The target is an ArsR family transcriptional regulator from Halomicrobium, or possibly one domain of it. Its site is largely helical, with an acidic stretch near the N-terminus and a mostly uncharged helix near the C-terminus. The starting design is a helical minibinder of 93 residues.

Target sequence: MDGPDSDDTAWHVVAEHDDAAALIDTLLELDPEASFTKTELSDRADVPLKSLYLNGTLDAVTELGLLEKRERDGEEPLYSVDDDSDAFAAARSFGNVTRAAASTEP

Starting binder sequence: SLSPEEIEEIKERLAELLEEMEDEFMELVEKYPGASADEQVKLINEVAKVYAEKLREALKGLEPEERERIAKKVHHEALKIFFKVMFEFKRRQ

A model of the two together, with the target as the first chain:
């Protein structure tokens, strides 16, 4: 459609919300072979479940390519990190640089 | 141990550093509007390394428990800045 690219909207959602940053920080350390429900992601990121839903955070990080959503017949969807995506690689690279700011060495 | 005022001064310094980093990132957007995604990330990370060192130094002034808590918040703010800058690069294309 002629509105903002859905990719543009997803980048904006992530930029505006602390809970999205917390989720992404968690995603960067997840096992790419593992799958999670939205409740498990909420618990891991220490982000309220309704925050992930109401702000469109979960949808935004999926649209950016950080998560892959798998629908299941009769069960809630599972999510796994998409560590092959360009967005994931970029976020991981930047996150590694900035997470080092928290470390101290003897 | 640090007084509440001393902790607040460190938080203000951290916020100042994050704002300076964001400003430098926005200068990259202005200077390199045609940069590829790989080039954008490399340019961003070169600036980020400078500020990561400055942020680490400011964080060392905090007691270990407070340092860990505040460092996590600083890291999340940096991620928000990163996505804001990547959005600006994309918008300029």
């Amino acid at each position: 459609m002629d509105g903002p690219d859905s990719d543009d909207t997803a980048w904006h959602v992530v930029a505006e919300h602390d809970d999205a940053a917390a989720l992404i920080d968690t995603l960067l350390e997840l096992d790419p072979e593992a799958s999670f429900t939205k409740t498990e992601l909420s618990d891991r990121a220490d982000v309220p479940l309704k925050s992930l839903y109401l702000n469109g955070t979960l949808d935004a990080v999926t649209e950016l390519g950080l998560l892959e959503k798998r629908e299941r017949d009769g069960e809630e969807p599972l999510y796994s990190v998409d560590d092959d995506s360009d967005a994931f690689a970029a976020a991981r690279s930047f996150g590694n640089v900035t997470r080092a700011a928290a470390s101290t060495e003897p | 141990s640090l007084s509440p005022e001393e902790i607040e001064e460190i938080k203000e310094r951290l916020a100042e550093l994050l704002e300076e980093m964001e400003d430098e990132f926005m200068e990259l957007v202005e200077k390199y509007p045609g940069a590829s995604a790989d080039e954008q990330v490399k340019l961003i990370n070169e600036v980020a390394k400078v500020y990561a060192e400055k942020l680490r130094e400011a964080l060392k002034g905090l007691e270990p428990e407070e340092r860990e808590r505040i460092a996590k918040k600083v890291h999340h703010e940096a991620l928000k800045i990163f996505f804001k800058v990547m959005f600006e690069f994309k918008r300029r294309q």

All structures and outcomes here are computed predictions rather than laboratory measurements. Each design alters the running best, initially the starting binder, and is compared with it.

## Design 1: positions 37 and 66

Change: Ala37Phe/Glu66Val. Predicted effect on the binder's hold on the target: tighter. Ala37, in binder helix 2, has no stable contact, whereas Phe37 lies against target Trp11, Asp86 and Ala90. Binder position 66, in helix 3, stays off the interface, and binder Ala52 gains contact with target Val97. The newly covered surface makes the aromatic ring the likelier cause, although neither change is tested alone. Both are carried forward.

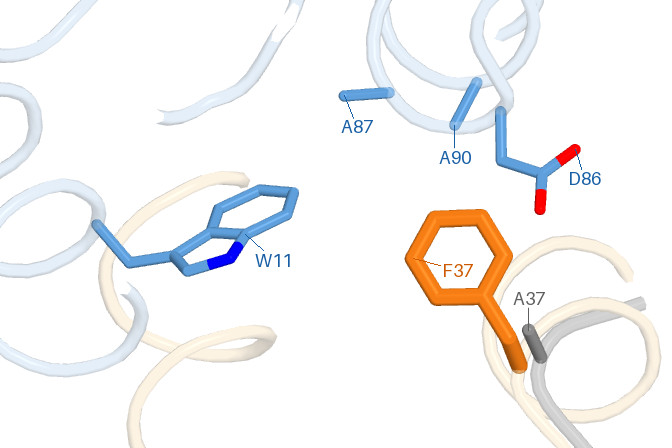
Ala37Phe near target Trp11, Asp86, Ala87 and Ala90, with the old side chain gray, the new one orange and target residues blue. The close-ups each come from a single predicted structure, whose polar contacts are dashed; the text counts only contacts that most of the models share.

## Design 2: positions 82 and 87

The Phe82Leu/Phe87His variant's predicted affinity decreases sharply. In binder helix 3, Phe82 covers target Ala90, Ala91 and Phe94, while the smaller leucine reaches only Phe94. His87 keeps the phenylalanine's contacts with target Asp8 and Trp11 and adds a hydrogen bond to Asp8, but loses His12. Reduced nonpolar packing may explain the decline, which cannot be assigned to either change.

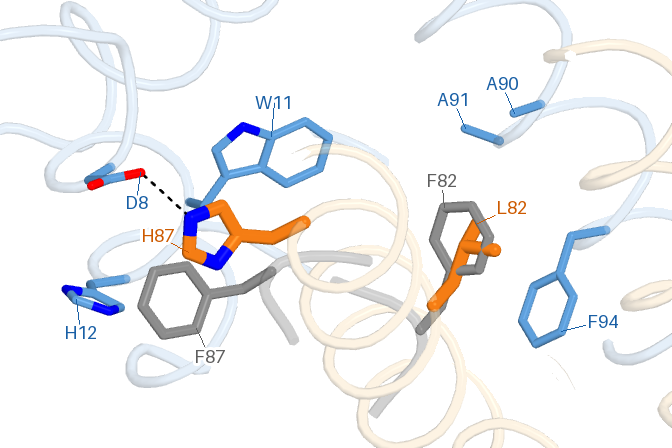
Phe82Leu and Phe87His with target Asp8, Trp11, His12, Ala90, Ala91 and Phe94.

## Design 3: positions 79 and 80

As a result of Leu79Lys/Lys80Gln, much predicted affinity is lost. In binder helix 3, Lys79 forms a salt bridge with target Asp25 but gives up the leucine's contact with Phe94. Gln80 replaces a salt bridge to target Asp18 with a hydrogen bond and no longer rests on Ala15, His17 or Ala21. Binder His76 also loses its hydrogen bond to target Asp25. The new charge pair apparently cannot offset these losses.

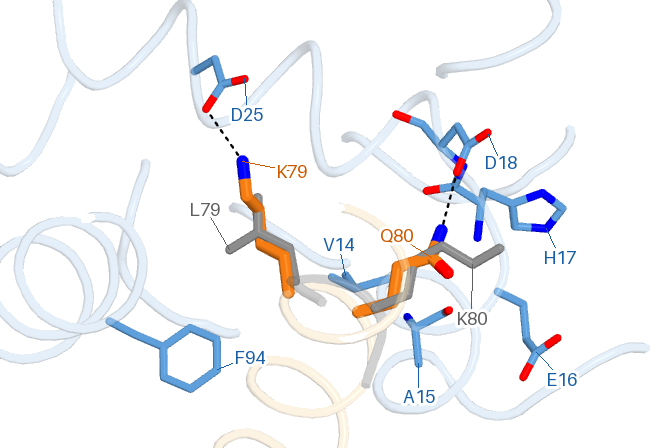
Leu79Lys and Lys80Gln near target Ala15, His17, Asp18, Asp25 and Phe94.

## Design 4: position 36

The model output for Ser36Thr is essentially unaltered binding. Neither side chain makes stable contact with the target from this binder loop, so the added methyl group probably has little to act on.

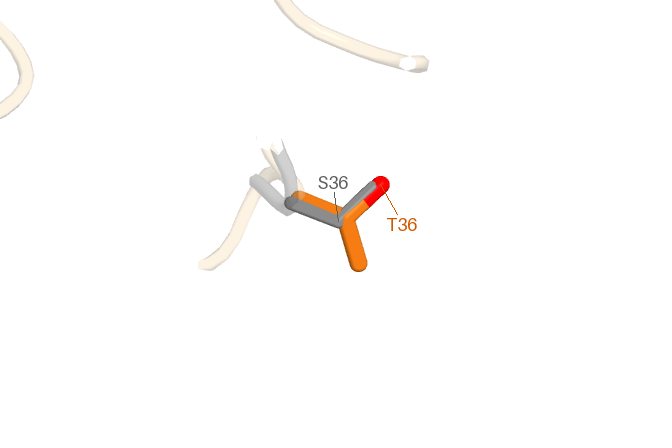
Ser36Thr, with no target residue near enough to be drawn.

## Design 5: positions 79 and 80

The bottom line on Leu79Asn/Lys80Glu is much poorer predicted binding. Binder Asn79 hydrogen-bonds to target Asp25 but leaves Phe94, while Glu80 puts a negative charge beside target Asp18, where lysine forms a salt bridge. Binder His75 and His76 both lose their hydrogen bonds to target Asp25. Charge repulsion and lost hydrophobic contact probably both contribute.

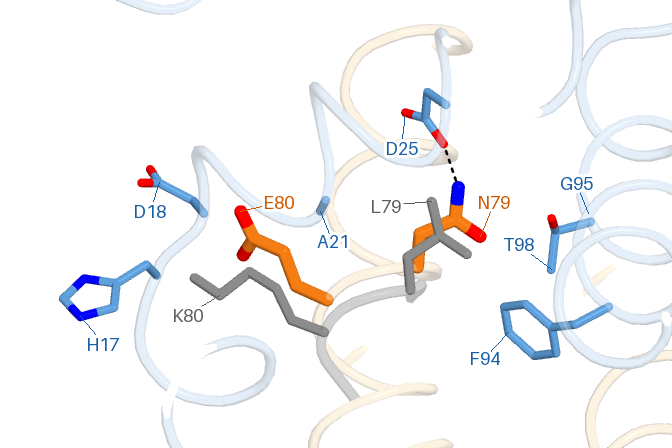
Leu79Asn and Lys80Glu near target Asp18, Ala21, Asp25 and Phe94.

## Design 6: positions 55 and 56

With Leu55Asn/Arg56Val, the predicted hold on the target is neither tighter nor looser. In binder helix 2, position 55 only grazes target Ala101 with either side chain, and Val56 rests on Ala101 as arginine does. This edge of the interface seems not to need the positive charge. The running best is retained.

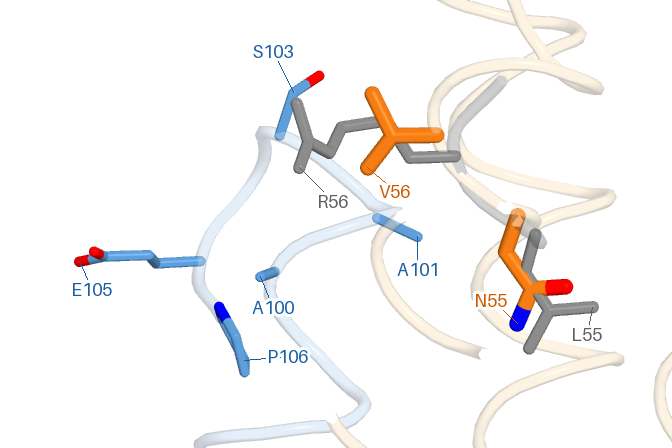
Leu55Asn and Arg56Val near target Ala100, Ala101 and Glu105.

## Design 7: positions 79 and 87

The Leu79Val/Phe87Trp variant's computed affinity falls steeply. Binder Val79 touches target Ala21 in place of Asp25 and Phe94, and the bulkier Trp87 keeps target Trp11 and His12 but loses Asp8. Lysine, asparagine and valine at position 79 all miss target Phe94, suggesting that leucine's reach matters as well as its hydrophobicity. Each, however, comes with a second change.

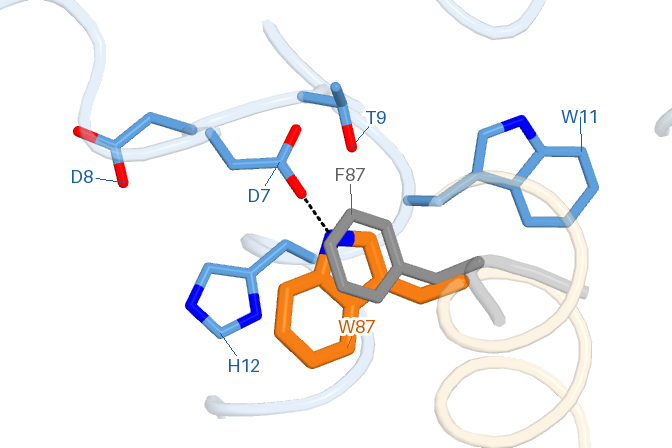
Phe87Trp beside target Asp8, Trp11 and His12.

## Design 8: positions 83 and 87

Phe83Lys/Phe87Met brings a large loss of predicted affinity. Phe83, in binder helix 3, sits among target Trp11, Val14, Ala15, Ile24 and Leu64, whereas Lys83 contacts only Ala20. The binder shifts on the target, and Met87 meets target Ala60 and Leu64 instead of Asp8, Trp11 and His12. The cost of burying a charge in a hydrophobic pocket plausibly drives the rearrangement, though methionine may contribute.

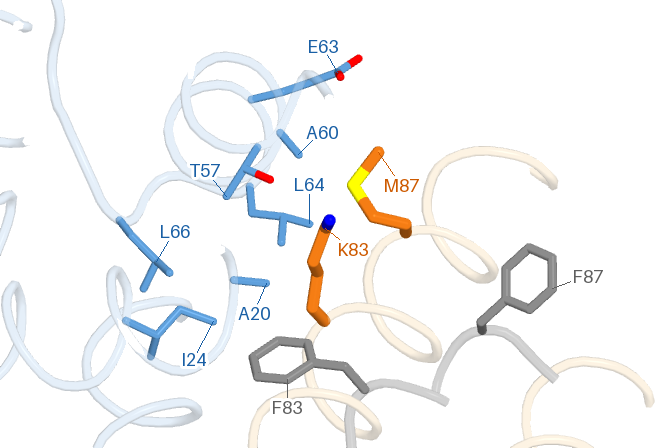
Phe83Lys and Phe87Met near target Ala20, Ile24, Ala60 and Leu64.

## Design 9: positions 56 and 76

For Arg56Lys/His76Arg, the model gives about the same binding. Binder Lys56 stays on target Ala101 and adds a hydrogen bond to the backbone of Glu105. In binder helix 3, Arg76 converts the histidine's hydrogen bond with target Asp25 into a salt bridge, keeping Ala22 but losing Ala21. Either side chain seems a suitable partner for the carboxylate. Neither change is kept.

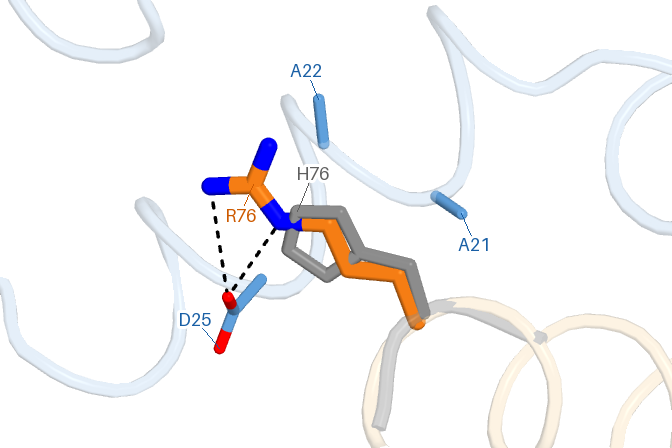
His76Arg with target Ala21, Ala22 and Asp25.

## Design 10: positions 75 and 82

His75Val/Phe82Val leaves predicted binding far poorer. His75, in binder helix 3, hydrogen-bonds to target Asp25 and Thr98 and lies against Gly95 and Arg99; valine cannot form those bonds and only touches Thr98. Val82, like leucine earlier, loses target Ala90 and Ala91. Binder Phe25, Ala48 and Ala78 leave target Phe94 as Val41 and Asn45 move onto it. Shrinking both side chains probably disturbs the fit around that ring.

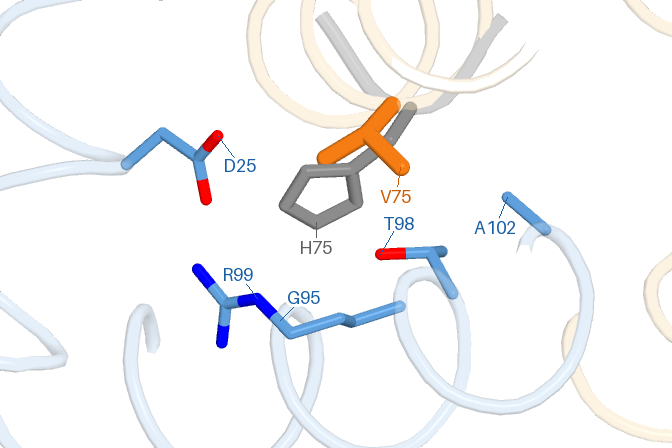
His75Val near target Asp25, Gly95, Thr98 and Arg99.

## Design 11: position 52

Ala52Val makes the modelled hold neither tighter nor looser. In binder helix 2, valine extends the alanine's contact with target Val97 to Thr98, Ala100 and Ala101. There is evidently room for a larger nonpolar group, but the contacts do not explain why it brings no gain. Alanine is retained.

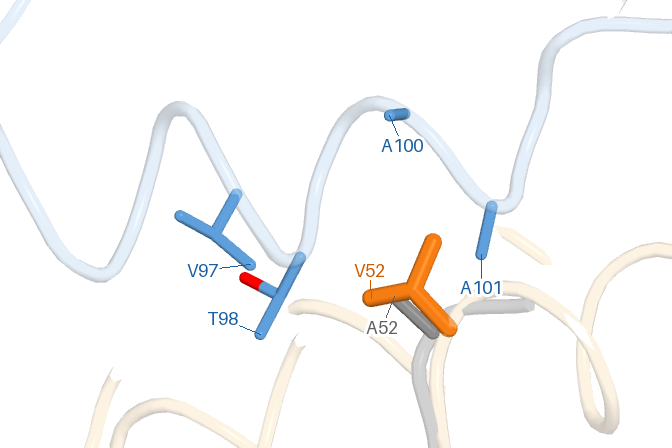
Ala52Val with target Val97, Thr98, Ala100 and Ala101.

## Design 12: position 56

The Arg56Lys variant's predicted affinity is maintained. Both long, basic binder side chains lie against target Ala101, and the backbone hydrogen bond seen in design 9 is absent here. Arg56 remains in the running best.

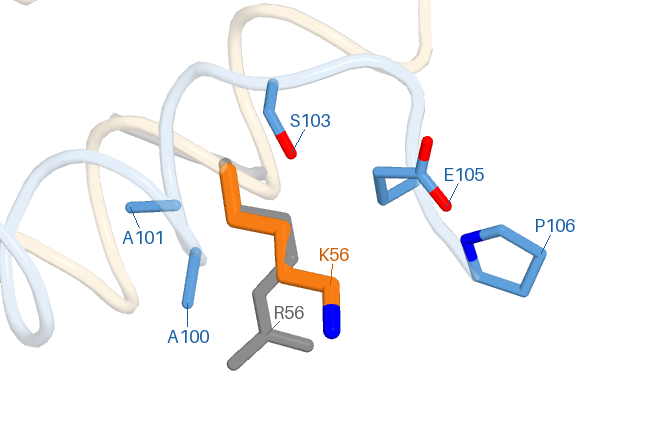
Arg56Lys near target Ala101, Ser103 and Glu105.

## Design 13: position 87

As a result of Phe87Gly, predicted affinity is gained. Without the ring, binder position 87 only brushes target Asp8, Trp11 and His12. Meanwhile, binder Phe83 reaches target Leu66, and binder Glu88 hydrogen-bonds to target His12. Removing bulk may let the neighboring residues settle more closely, an option that histidine, tryptophan and methionine might not offer. Gly87 joins Phe37 and Val66 in the running best.

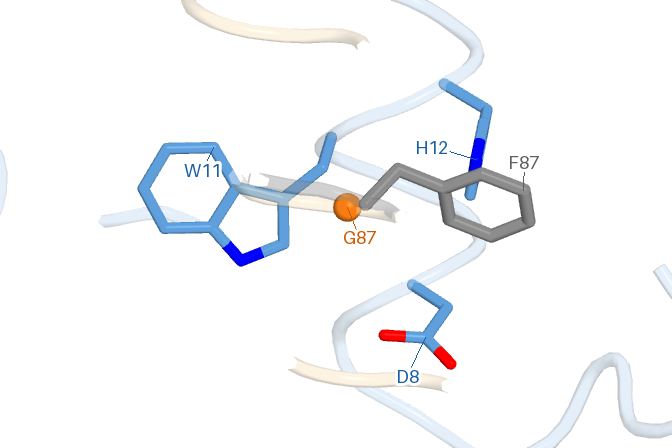
Phe87Gly beside target Asp8, Trp11 and His12.

## Design 14: positions 49 and 56

The model output for Lys49Arg/Arg56Lys is little change in binding. In binder helix 2, Arg49 rests on target Val97 as lysine does. Lys56 keeps target Ala101 and again hydrogen-bonds to the Glu105 backbone. Both swaps preserve charge and packing, which probably explains the result, and neither is kept.

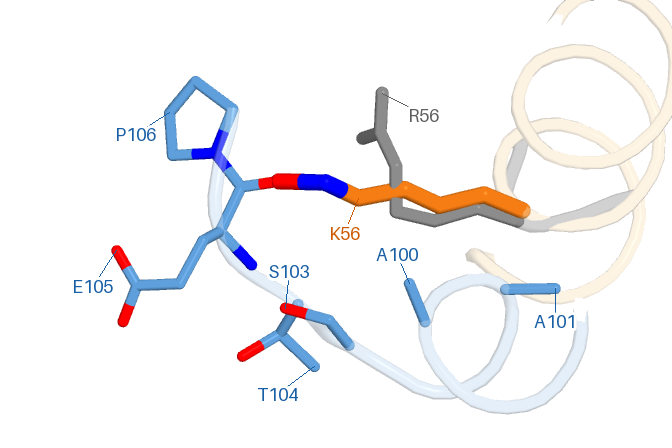
Arg56Lys near target Ala101, Thr104 and Glu105.

## Design 15: positions 36 and 91

Ser36Thr/Arg91Lys leaves predicted binding unaffected. Binder position 36 again stays clear of the target. Near the end of binder helix 3, Arg91 makes a backbone hydrogen bond with target Asp8, whereas Lys91 lies against His12. These peripheral contacts appear interchangeable, and the running best stands.

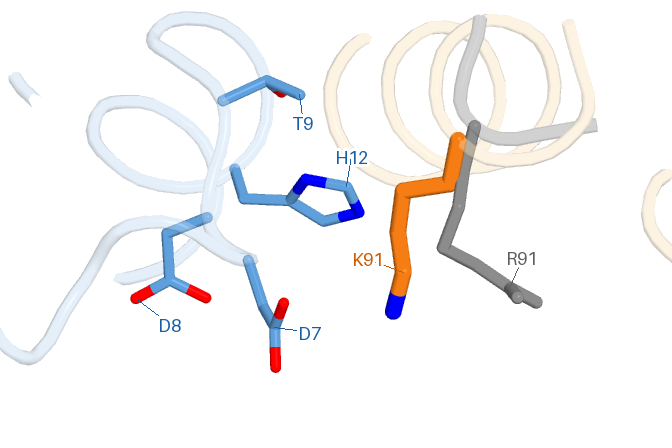
Arg91Lys near target Asp7, Asp8 and His12.

## Design 16: position 78

With Ala78Lys, the computed hold is about as tight as before. In binder helix 3, lysine keeps the alanine's contacts with target Phe94 and Thr98, presumably through its aliphatic stem. Binder Lys90 gains target Asp8 and binder Arg91 bonds to target His12, but losses elsewhere include the hydrogen bond from binder His75 to target Asp25. These effects may cancel. Ala78 is retained.

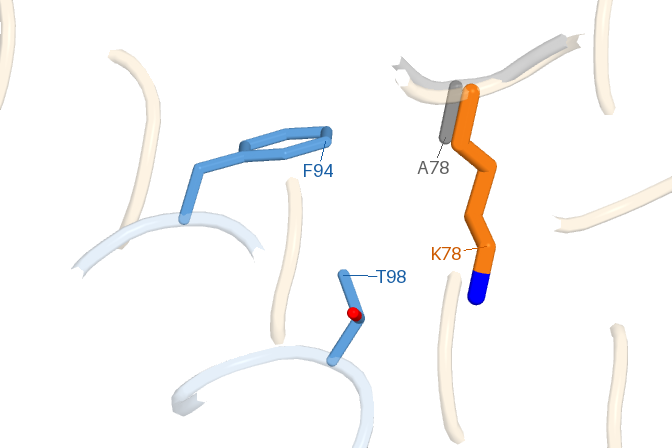
Ala78Lys with target Phe94 and Thr98.

## Design 17: position 21

The Met21Gly variant's expected affinity is roughly unchanged. Met21, in binder helix 1, makes only glancing contact with target Phe94, and glycine makes no stable contact. Binder Arg67 also stops packing against target Thr104. Neither contact appears essential, and the change is not adopted.

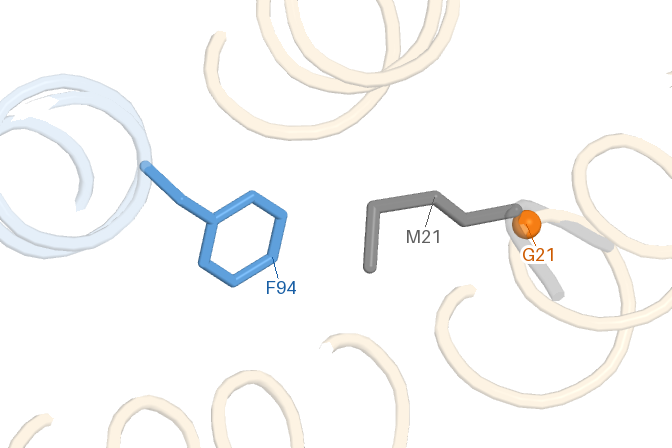
Met21Gly near target Phe94.

## Design 18: position 52

When Ala52Val is made in the binder carrying Gly87, predicted affinity is neither gained nor lost. Valine again extends from target Val97 to Thr98, Ala100 and Ala101, and binder Leu59 also meets target Ala101. As before, broader contact here brings no advantage, so alanine stays.

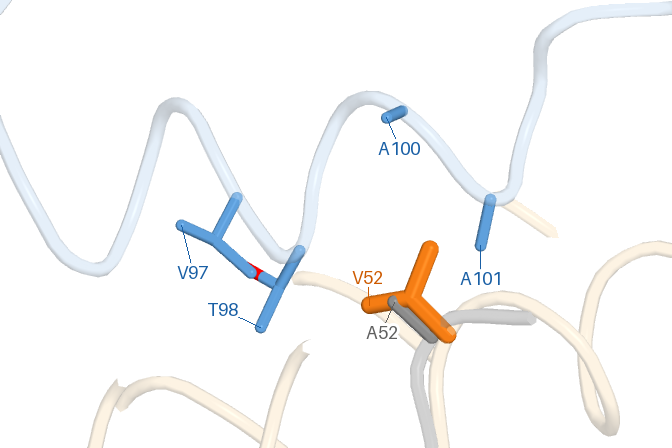
Ala52Val against target Val97, Thr98, Ala100 and Ala101.

## The resulting binder and the target's preferences

The overall best is design 13, carrying Ala37Phe/Glu66Val/Phe87Gly. It is predicted to bind far better than the starting binder, and its interface is modelled with confidence.

Final binder sequence: SLSPEEIEEIKERLAELLEEMEDEFMELVEKYPGASFDEQVKLINEVAKVYAEKLREALKGLEPEVRERIAKKVHHEALKIFFKVMGEFKRRQ

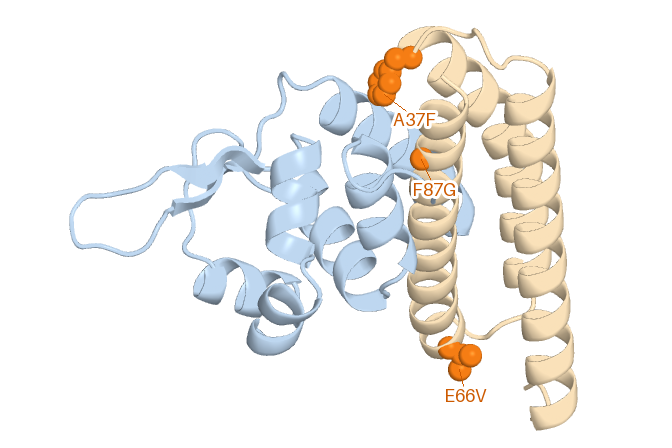
The whole final complex, with the target pale blue, the binder pale orange and side chains that differ from the start as orange spheres.

The predictions favor a hydrophobic core supplied mainly by binder helix 3: leucine at 79 reaching target Phe94, phenylalanine at 82 spanning target Ala90, Ala91 and Phe94, and phenylalanine at 83 in the pocket formed by target Trp11, Val14, Ile24, Leu64 and Leu66. An aromatic ring at binder position 37 extends this packing over target Trp11 and Ala90, while position 87 does best with glycine among the residues tried.

Beside this core, the predictions favor partners for the target's aspartates: histidine at binder position 75 and histidine or arginine at 76 for Asp25, and lysine at 80 for Asp18. Binder positions 21, 36, 49, 52, 55, 56, 78 and 91 tolerate the changes tried without predicted benefit.

The models disfavor smaller or polar replacements in the core, valine at binder position 75, and a neutral or acidic residue at 80. Because these all come from paired changes, their individual costs remain uncertain.